# Design review: a minibinder against a Crp/Fnr family transcriptional regulator

The target is a Crp/Fnr family transcriptional regulator from Pseudomonadota.

Target sequence: MAATPCATCPLRSQPLFKTNTAEEIEFIAGMRRGNLKYPAGAQILSQGDDDSDLYTLFSGWAFRFKELEDGRRQILNILMPGDFMGFHIAPQTGAPYGIECLTDVEVCVFPRRRLWDLFRNHPSLAYDITWLTAHEEGIVDDNLLSVGQRSGVERVATIVLAVYKRARQLDLVRDNRLDFPLTQSHIADMLGMSLIHTNRVLRRLHRDGVFTLARKKLQVHDTRALRSLAAWAEAPVPKRPLI

Starting binder sequence: MKVTEEKKSKFYRAQITEKKYYQVYELGEGLKIHLVRIIGGRKRYERVAADETEEVREVVRAVRAFMAQ

The two are predicted to dock like this:
Amino acid sequence: MAATPCATCPLRSQPLFKTNTAEEIEFIAGMRRGNLKYPAGAQILSQGDDDSDLYTLFSGWAFRFKELEDGRRQILNILMPGDFMGFHIAPQTGAPYGIECLTDVEVCVFPRRRLWDLFRNHPSLAYDITWLTAHEEGIVDDNLLSVGQRSGVERVATIVLAVYKRARQLDLVRDNRLDFPLTQSHIADMLGMSLIHTNRVLRRLHRDGVFTLARKKLQVHDTRALRSLAAWAEAPVPKRPLI
Amino acid sequence: MKVTEEKKSKFYRAQITEKKYYQVYELGEGLKIHLVRIIGGRKRYERVAADETEEVREVVRAVRAFMAQ
């Protein structure tokens, strides 16, 4: 599907994404180098890489992470269709993080060099990129708050709720059920918790009838309980940019 | 060196040793190349330029020959 035209992009027709002008879409289409398909487990970006393009996640799920030299890993955030990737790479220091595929992934690829043309000729798209990076910072800030201040039950509930809400916005949920490609190990790496502690919290939440997570499927049974356990209600999110 | 194609994701794998291989993707007329090494049971990925080393040049030649079949 490398050749899906930007003018007919299925993401742009979804109500989650703000409308671009025809001139903006034409510019994005002209900037695009093509698409790449990565299998599950592959890294789109490796920590330390210095010769990367920019990417929009067209389909599938990925995650952004940082590793210590001994292999201990923190997952910073989940990436889902519409997310913009690779902007943070500094020319002299390489990528400060990696991006790994949770599922098979397709990305739209853009040359970093064309950012100057975008900044000069399409300031609305330039602002959109700043919005996307600020939004991503907000997600990571919320994860930091969770790791620093929430209980294990609250941390798990918060992540599950966040993923569920984003999946609903992308029309990936049917009958309160979705494909959920995160393993217990991924959840543990997101939450700064041991695998054993993560498993115990998940079993408790299953027993309490809040949700069931098994065989990479999430079934939410009680959305009010899930919101209450997360101890945080998000404000409505405005329509988001799509590059 | 053994080259295979993963048709689902449309990339080529060039196996060097049991614990070292390249994943090669087509992008336009160029290639995006990732070196994959298994160190301590974990995969370590690294983006490499097509002319970075003689080994990578050999990988590029072998993949392009495979593509031409």

All structures and all shifts in binding described here come from computation, with nothing measured at the bench.

## The binder's third strand and position 42

The first mutant combines L27Y and R42H, and it underperforms the starting design in silico by a wide margin. In the starting design, binder L27 rests against target R33, G34, L36 and V109, while R42, on the fifth strand, forms a salt bridge with target E67. The mutant cannot be placed reliably on the target, so its contacts are unknown. Tyrosine may suit this patch less well than the smaller leucine, but either replacement could be responsible.

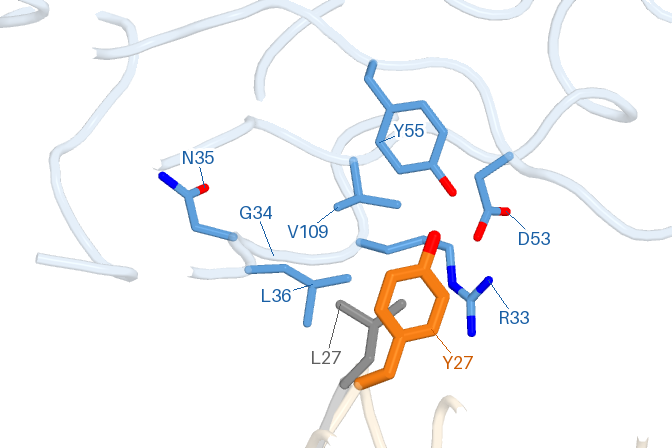
L27Y, overlaid on the earlier design's pose near target R33, G34, N35, L36, D53, Y55 and V109, with the old side chain gray, the new one orange and target residues blue. Throughout, dashed lines are the polar contacts of just the one model drawn; only those that persist from model to model count as bonds in the text.

With L27P and R42A, computed binding goes down steeply. Again no dependable binding geometry emerges. Proline lacks the backbone NH used in strand pairing and may distort the third strand, while alanine cannot keep the salt bridge to target E67. These effects cannot be separated, and the starting design remains the running best.

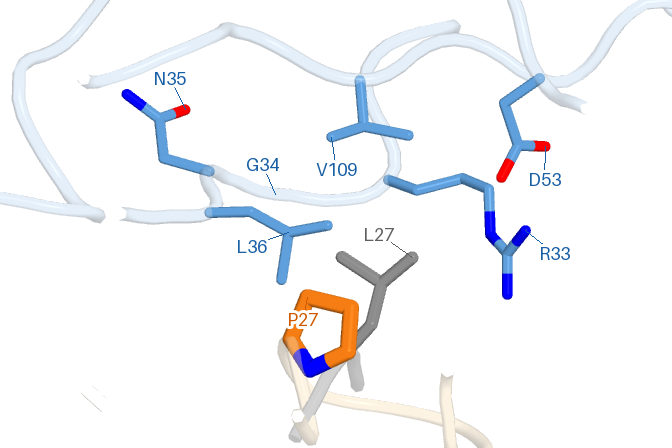
L27P, superimposed on the earlier design's pose, with target R33, G34, N35, L36, D53 and V109.

The single replacement Q23V makes the binder far less likely to bind, by the model. Binder Q23, also on the third strand, only grazes target A42, yet the valine mutant has no clear placement on the target. So light a contact does not explain a loss this large. Glutamine stays.

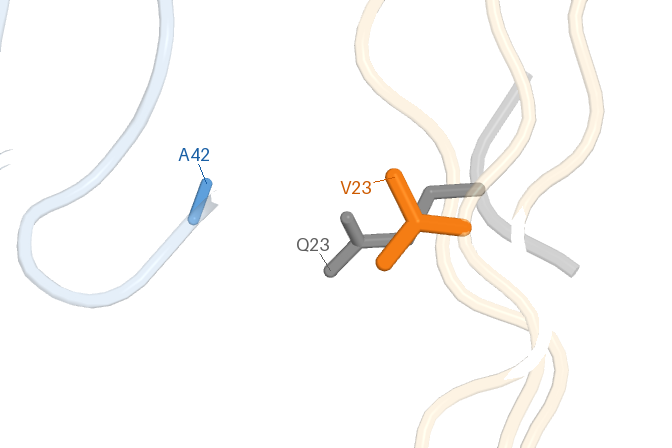
Q23V beside target A42.

## The binder's central strands and the loop at position 9

The next mutant carries K10E, K32V and E46R, and it outperforms the starting design in silico. Binder K10 has no persistent partner, whereas E10 lies against target M1 and K37 and forms a salt bridge with that lysine. At position 32, valine keeps the contact with target L36. It gives up the lysine's salt bridge to target D53 and hydrogen bond to target Y55, but also removes a positive charge from beside target R33.

Binder R47 now takes over the bridge to D53, and itself comes close to R33. Position 46 only skims target S46 and D49, as either glutamate or arginine. The new charge pair with K37 is a plausible source of the gain, although no replacement is tested alone. All three are carried forward in the new running best.

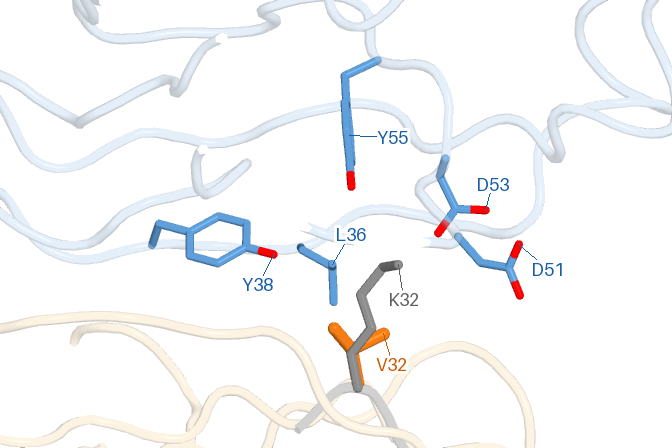
K32V with target L36, Y38, D51, D53 and Y55.

When E26P is added, computed binding goes up. Binder E26, on the third strand, brushes target N35 and L36, and the proline keeps a faint contact with L36. Elsewhere, the salt bridge from binder R42 to target E67 disappears, which suggests that it is dispensable. The contacts offer no clear reason for the gain, though proline might hold the backbone in a useful shape between binder Y25 and L27. This mutant becomes the running best.

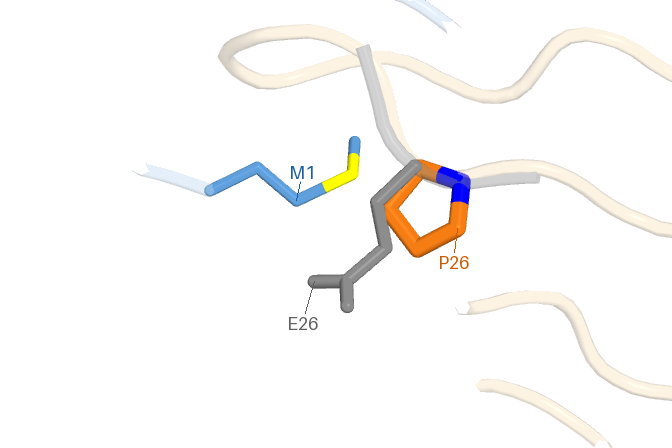
E26P, shown with target M1.

S9H and V36I together yield a binder that is more likely to bind, by the model. In the binder's loop, S9 reaches only target P39. The larger histidine lies against target K37, Y38, P39 and D104, and makes a hydrogen bond to D104. Binder position 36 has no lasting contact with the target before or after. Histidine, with a flat ring that can also hydrogen bond, is therefore the likelier contributor, but an indirect effect of isoleucine is not excluded. Both join the running best.

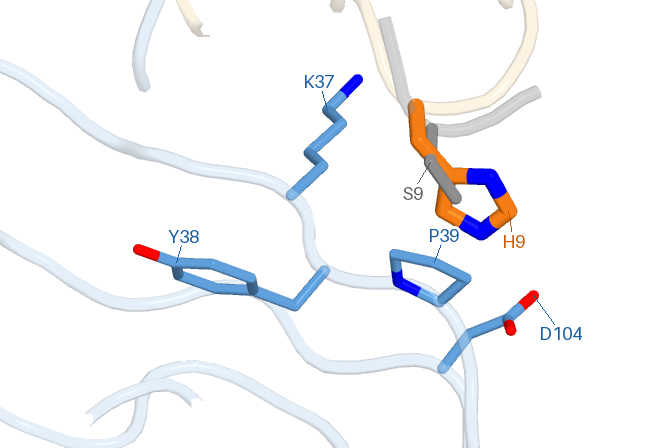
S9H among target K37, Y38, P39 and D104.

## The binder's fifth strand and the target's G41 to Y55 stretch

A mutant with P26F and Y45L greatly underperforms the running best in silico. Binder Y45 lies over target A42 and Q43, hydrogen bonds to the backbone of target G41, and makes a backbone hydrogen bond with target S46. Leucine, which has neither ring nor hydroxyl, keeps only the last of these. Position 26 stays peripheral, with proline grazing target M1 and L36 and phenylalanine only M1.

The changes spread across the interface. Binder F11, Y25 and V32 lose their packing against target P39, Y38 and L36, respectively, and binder R42 approaches the like charge of target R73. A new hydrogen bond from binder Y25 to the backbone of target K37 and a new contact from binder L27 to target N35 evidently do not compensate. Losing the tyrosine, the proline or both could shift the binder this way, and neither replacement is kept.

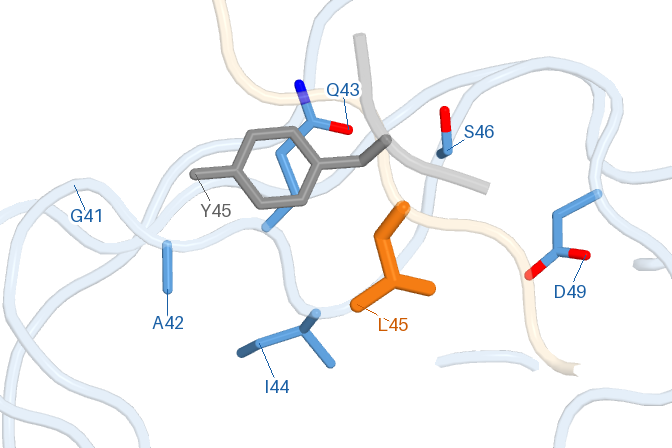
Y45L with target G41, A42, Q43, I44, S46 and D49.

With R47H alone, computed binding goes down. In the running best, binder R47 forms a salt bridge with target D53, a hydrogen bond with target Y55 and a backbone hydrogen bond with target D49. Histidine preserves the backbone bond and sits against D49, but loses the links to D53 and Y55, presumably because it is shorter and mostly neutral. Those links appear to outweigh the cost of placing arginine near target R33. R47 is retained.

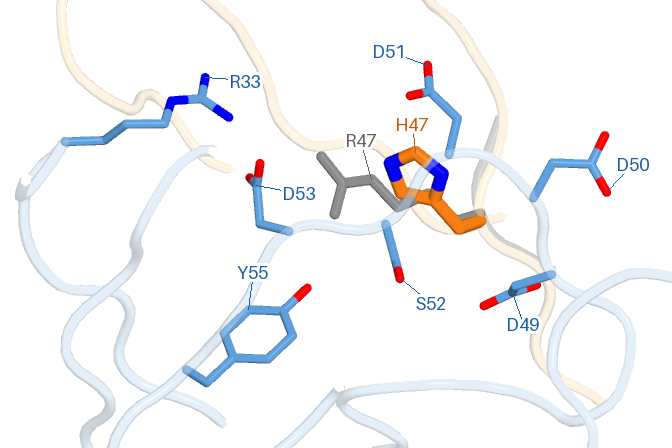
R47H with target R33, D49, D50, D51, S52, D53 and Y55.

## Around the target's R33 to P39 stretch

Combining E10L, F11R and L27D leaves the binder much less likely to bind, by the model. Beforehand, binder E10 pairs with target K37, F11 leans on target P39, and L27 covers the patch around target L36 and V109. Afterwards, the complex is too uncertain for contacts to be read. Each replacement could do harm, since one removes a complementary charge and the others put charges where nonpolar side chains meet the target. The running best is unchanged.

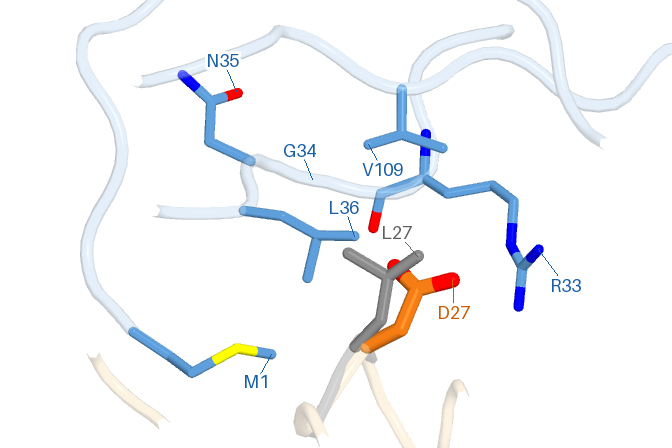
L27D, laid over the earlier design's pose, with target M1, R33, G34, N35, L36 and V109.

For H9N, H34N and R42I together, computed binding falls sharply. In the running best, binder H9 hydrogen bonds to target D104 and contacts target K37 through P39. Binder H34, on the fourth strand, both touches and hydrogen bonds to target Y38, while R42 merely skirts target D70 and G71. The mutant has no trustworthy docked arrangement. Asparagine can hydrogen bond but offers less surface than histidine, so the lost rings may matter, although the individual effects are unresolved. None of these replacements is adopted.

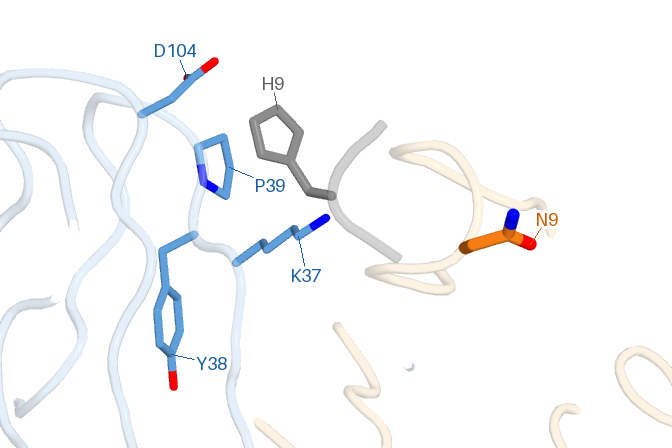
H9N, overlaid on the earlier design's pose, with target K37, Y38, P39 and D104.

## The binder's helix and second strand

The V59A mutant performs about as well as the running best in silico. Position 59 is in the binder's helix, where neither valine nor alanine makes sustained contact with the target. That fits the neutral result, and the replacement is not carried forward.

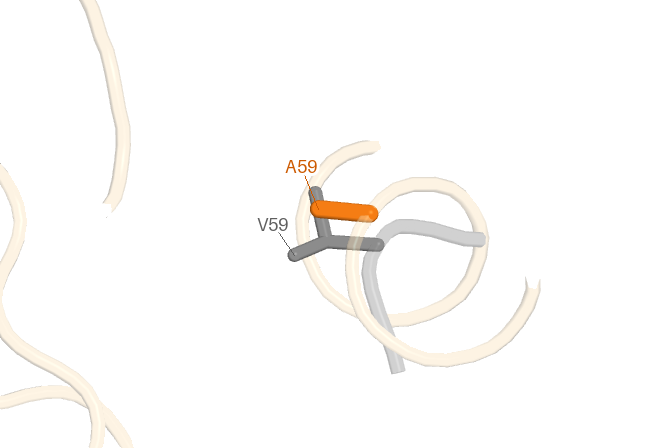
V59A, with no target residue near enough to be drawn.

After F11L, computed binding is essentially unchanged. Leucine meets target P39 as phenylalanine does, and binder R42 picks up a hydrogen bond to the backbone of target D70. The contact with the proline ring apparently does not require an aromatic side chain. The running best keeps F11.

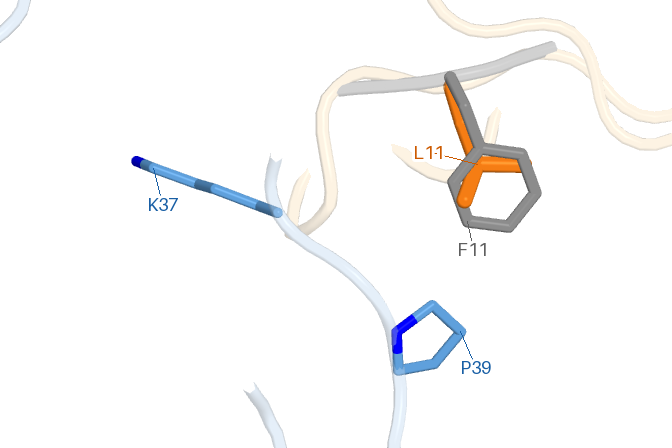
F11L beside target K37 and P39.

With E10D and R44K, the binder is about as likely to bind as before, by the model. The shorter aspartate preserves the salt bridge with target K37, while its packing moves from that lysine to target M1. On the fifth strand, binder R44 has no regular partner, whereas K44 forms a salt bridge with target E67. Either acid seems acceptable at position 10, and the added bridge brings no evident benefit, though opposing effects could cancel. Neither replacement is taken up.

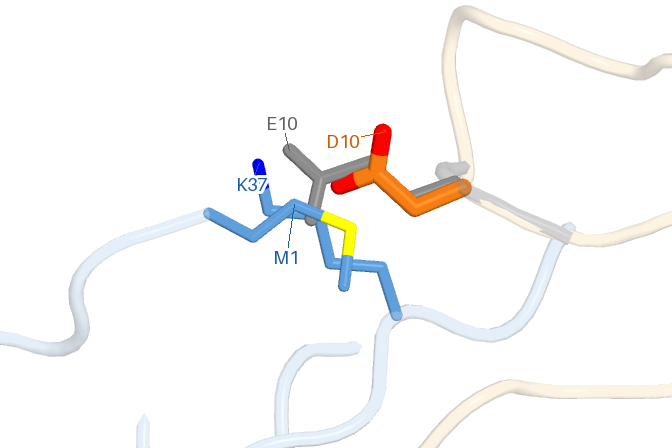
E10D with target M1 and K37.

## Binder positions 8, 27 and 47

Pairing K8Y with L27Y sends computed binding far down. Binder K8 forms a salt bridge from its loop to target D104, whereas Y8 makes only glancing contact with target K37 and D104. Y27 still meets the same target residues as leucine: R33, G34, L36 and V109. Elsewhere, binder E10 loses its packing against target K37, R42 gains a hydrogen bond to the backbone of target G71, and R47 is no longer close to target R33.

The lost salt bridge is the most visible cost. However, both mutants containing L27Y fare very poorly, so tyrosine may reach this patch without fitting it well. Neither replacement is isolated, and the running best stands.

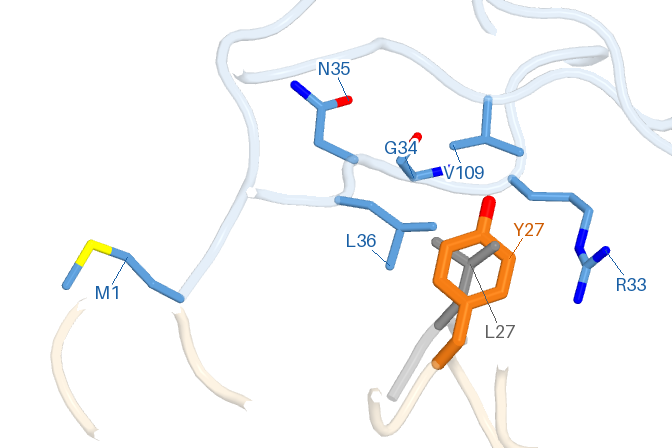
L27Y with target M1, R33, G34, N35, L36 and V109.

The mutant bearing L27D and R47Q underperforms heavily in silico. Its position on the target cannot be assigned with confidence. Aspartate would bring a charge to the nonpolar target residues L36 and V109, where leucine had been, and neutral glutamine cannot reproduce arginine's salt bridge to target D53. Both may contribute to the loss, and both are set aside.

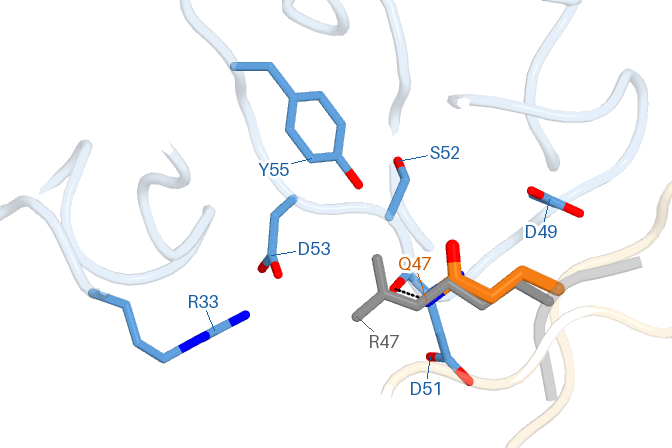
R47Q, superimposed on the earlier design's pose, with target R33, D49, D51, S52, D53 and Y55.

## The whole interface

The best design overall carries S9H, K10E, E26P, K32V, V36I and E46R. It far outperforms the starting design in silico, and its interface is predicted with confidence.

Final binder sequence: MKVTEEKKHEFYRAQITEKKYYQVYPLGEGLVIHLIRIIGGRKRYRRVAADETEEVREVVRAVRAFMAQ

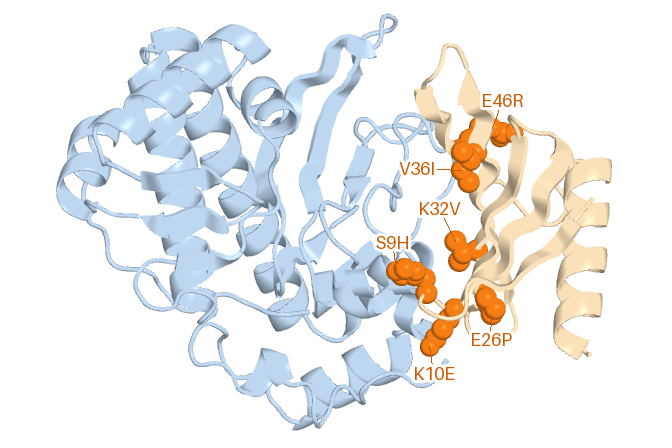
The final complex, with the target pale blue, the binder pale orange and the side chains that differ from the start as orange spheres.

The predictions favor a binder that covers the target's R33 to P39 stretch with nonpolar and ring-bearing side chains. Binder L27 meets the patch around target L36 and V109, V32 adjoins L36, Y25 spans target L36 and Y38, and H34 hydrogen bonds to Y38. Either phenylalanine or leucine serves at position 11, against target P39.

Around this center, they favor complementary polar groups: lysine at binder position 8 and histidine at 9 for target D104, an acid at 10 for target K37, tyrosine at 45 along the target loop from G41 to S46, and arginine at 47 for target D53 and Y55. Single replacements support R47 over histidine, P26 over glutamate and Q23 over valine, although the latter two positions hardly meet the target. Most other preferences are inferred from contacts and combined replacements.

The predictions argue against aspartate, proline or tyrosine at binder position 27, though each is seen only alongside other changes. With the same caveat, they discourage putting arginine at position 11, removing the charge at 8, or giving up the rings at 9, 34 and 45. A salt bridge to target E67 appears optional, and is probably not worth pursuing at the expense of these contacts.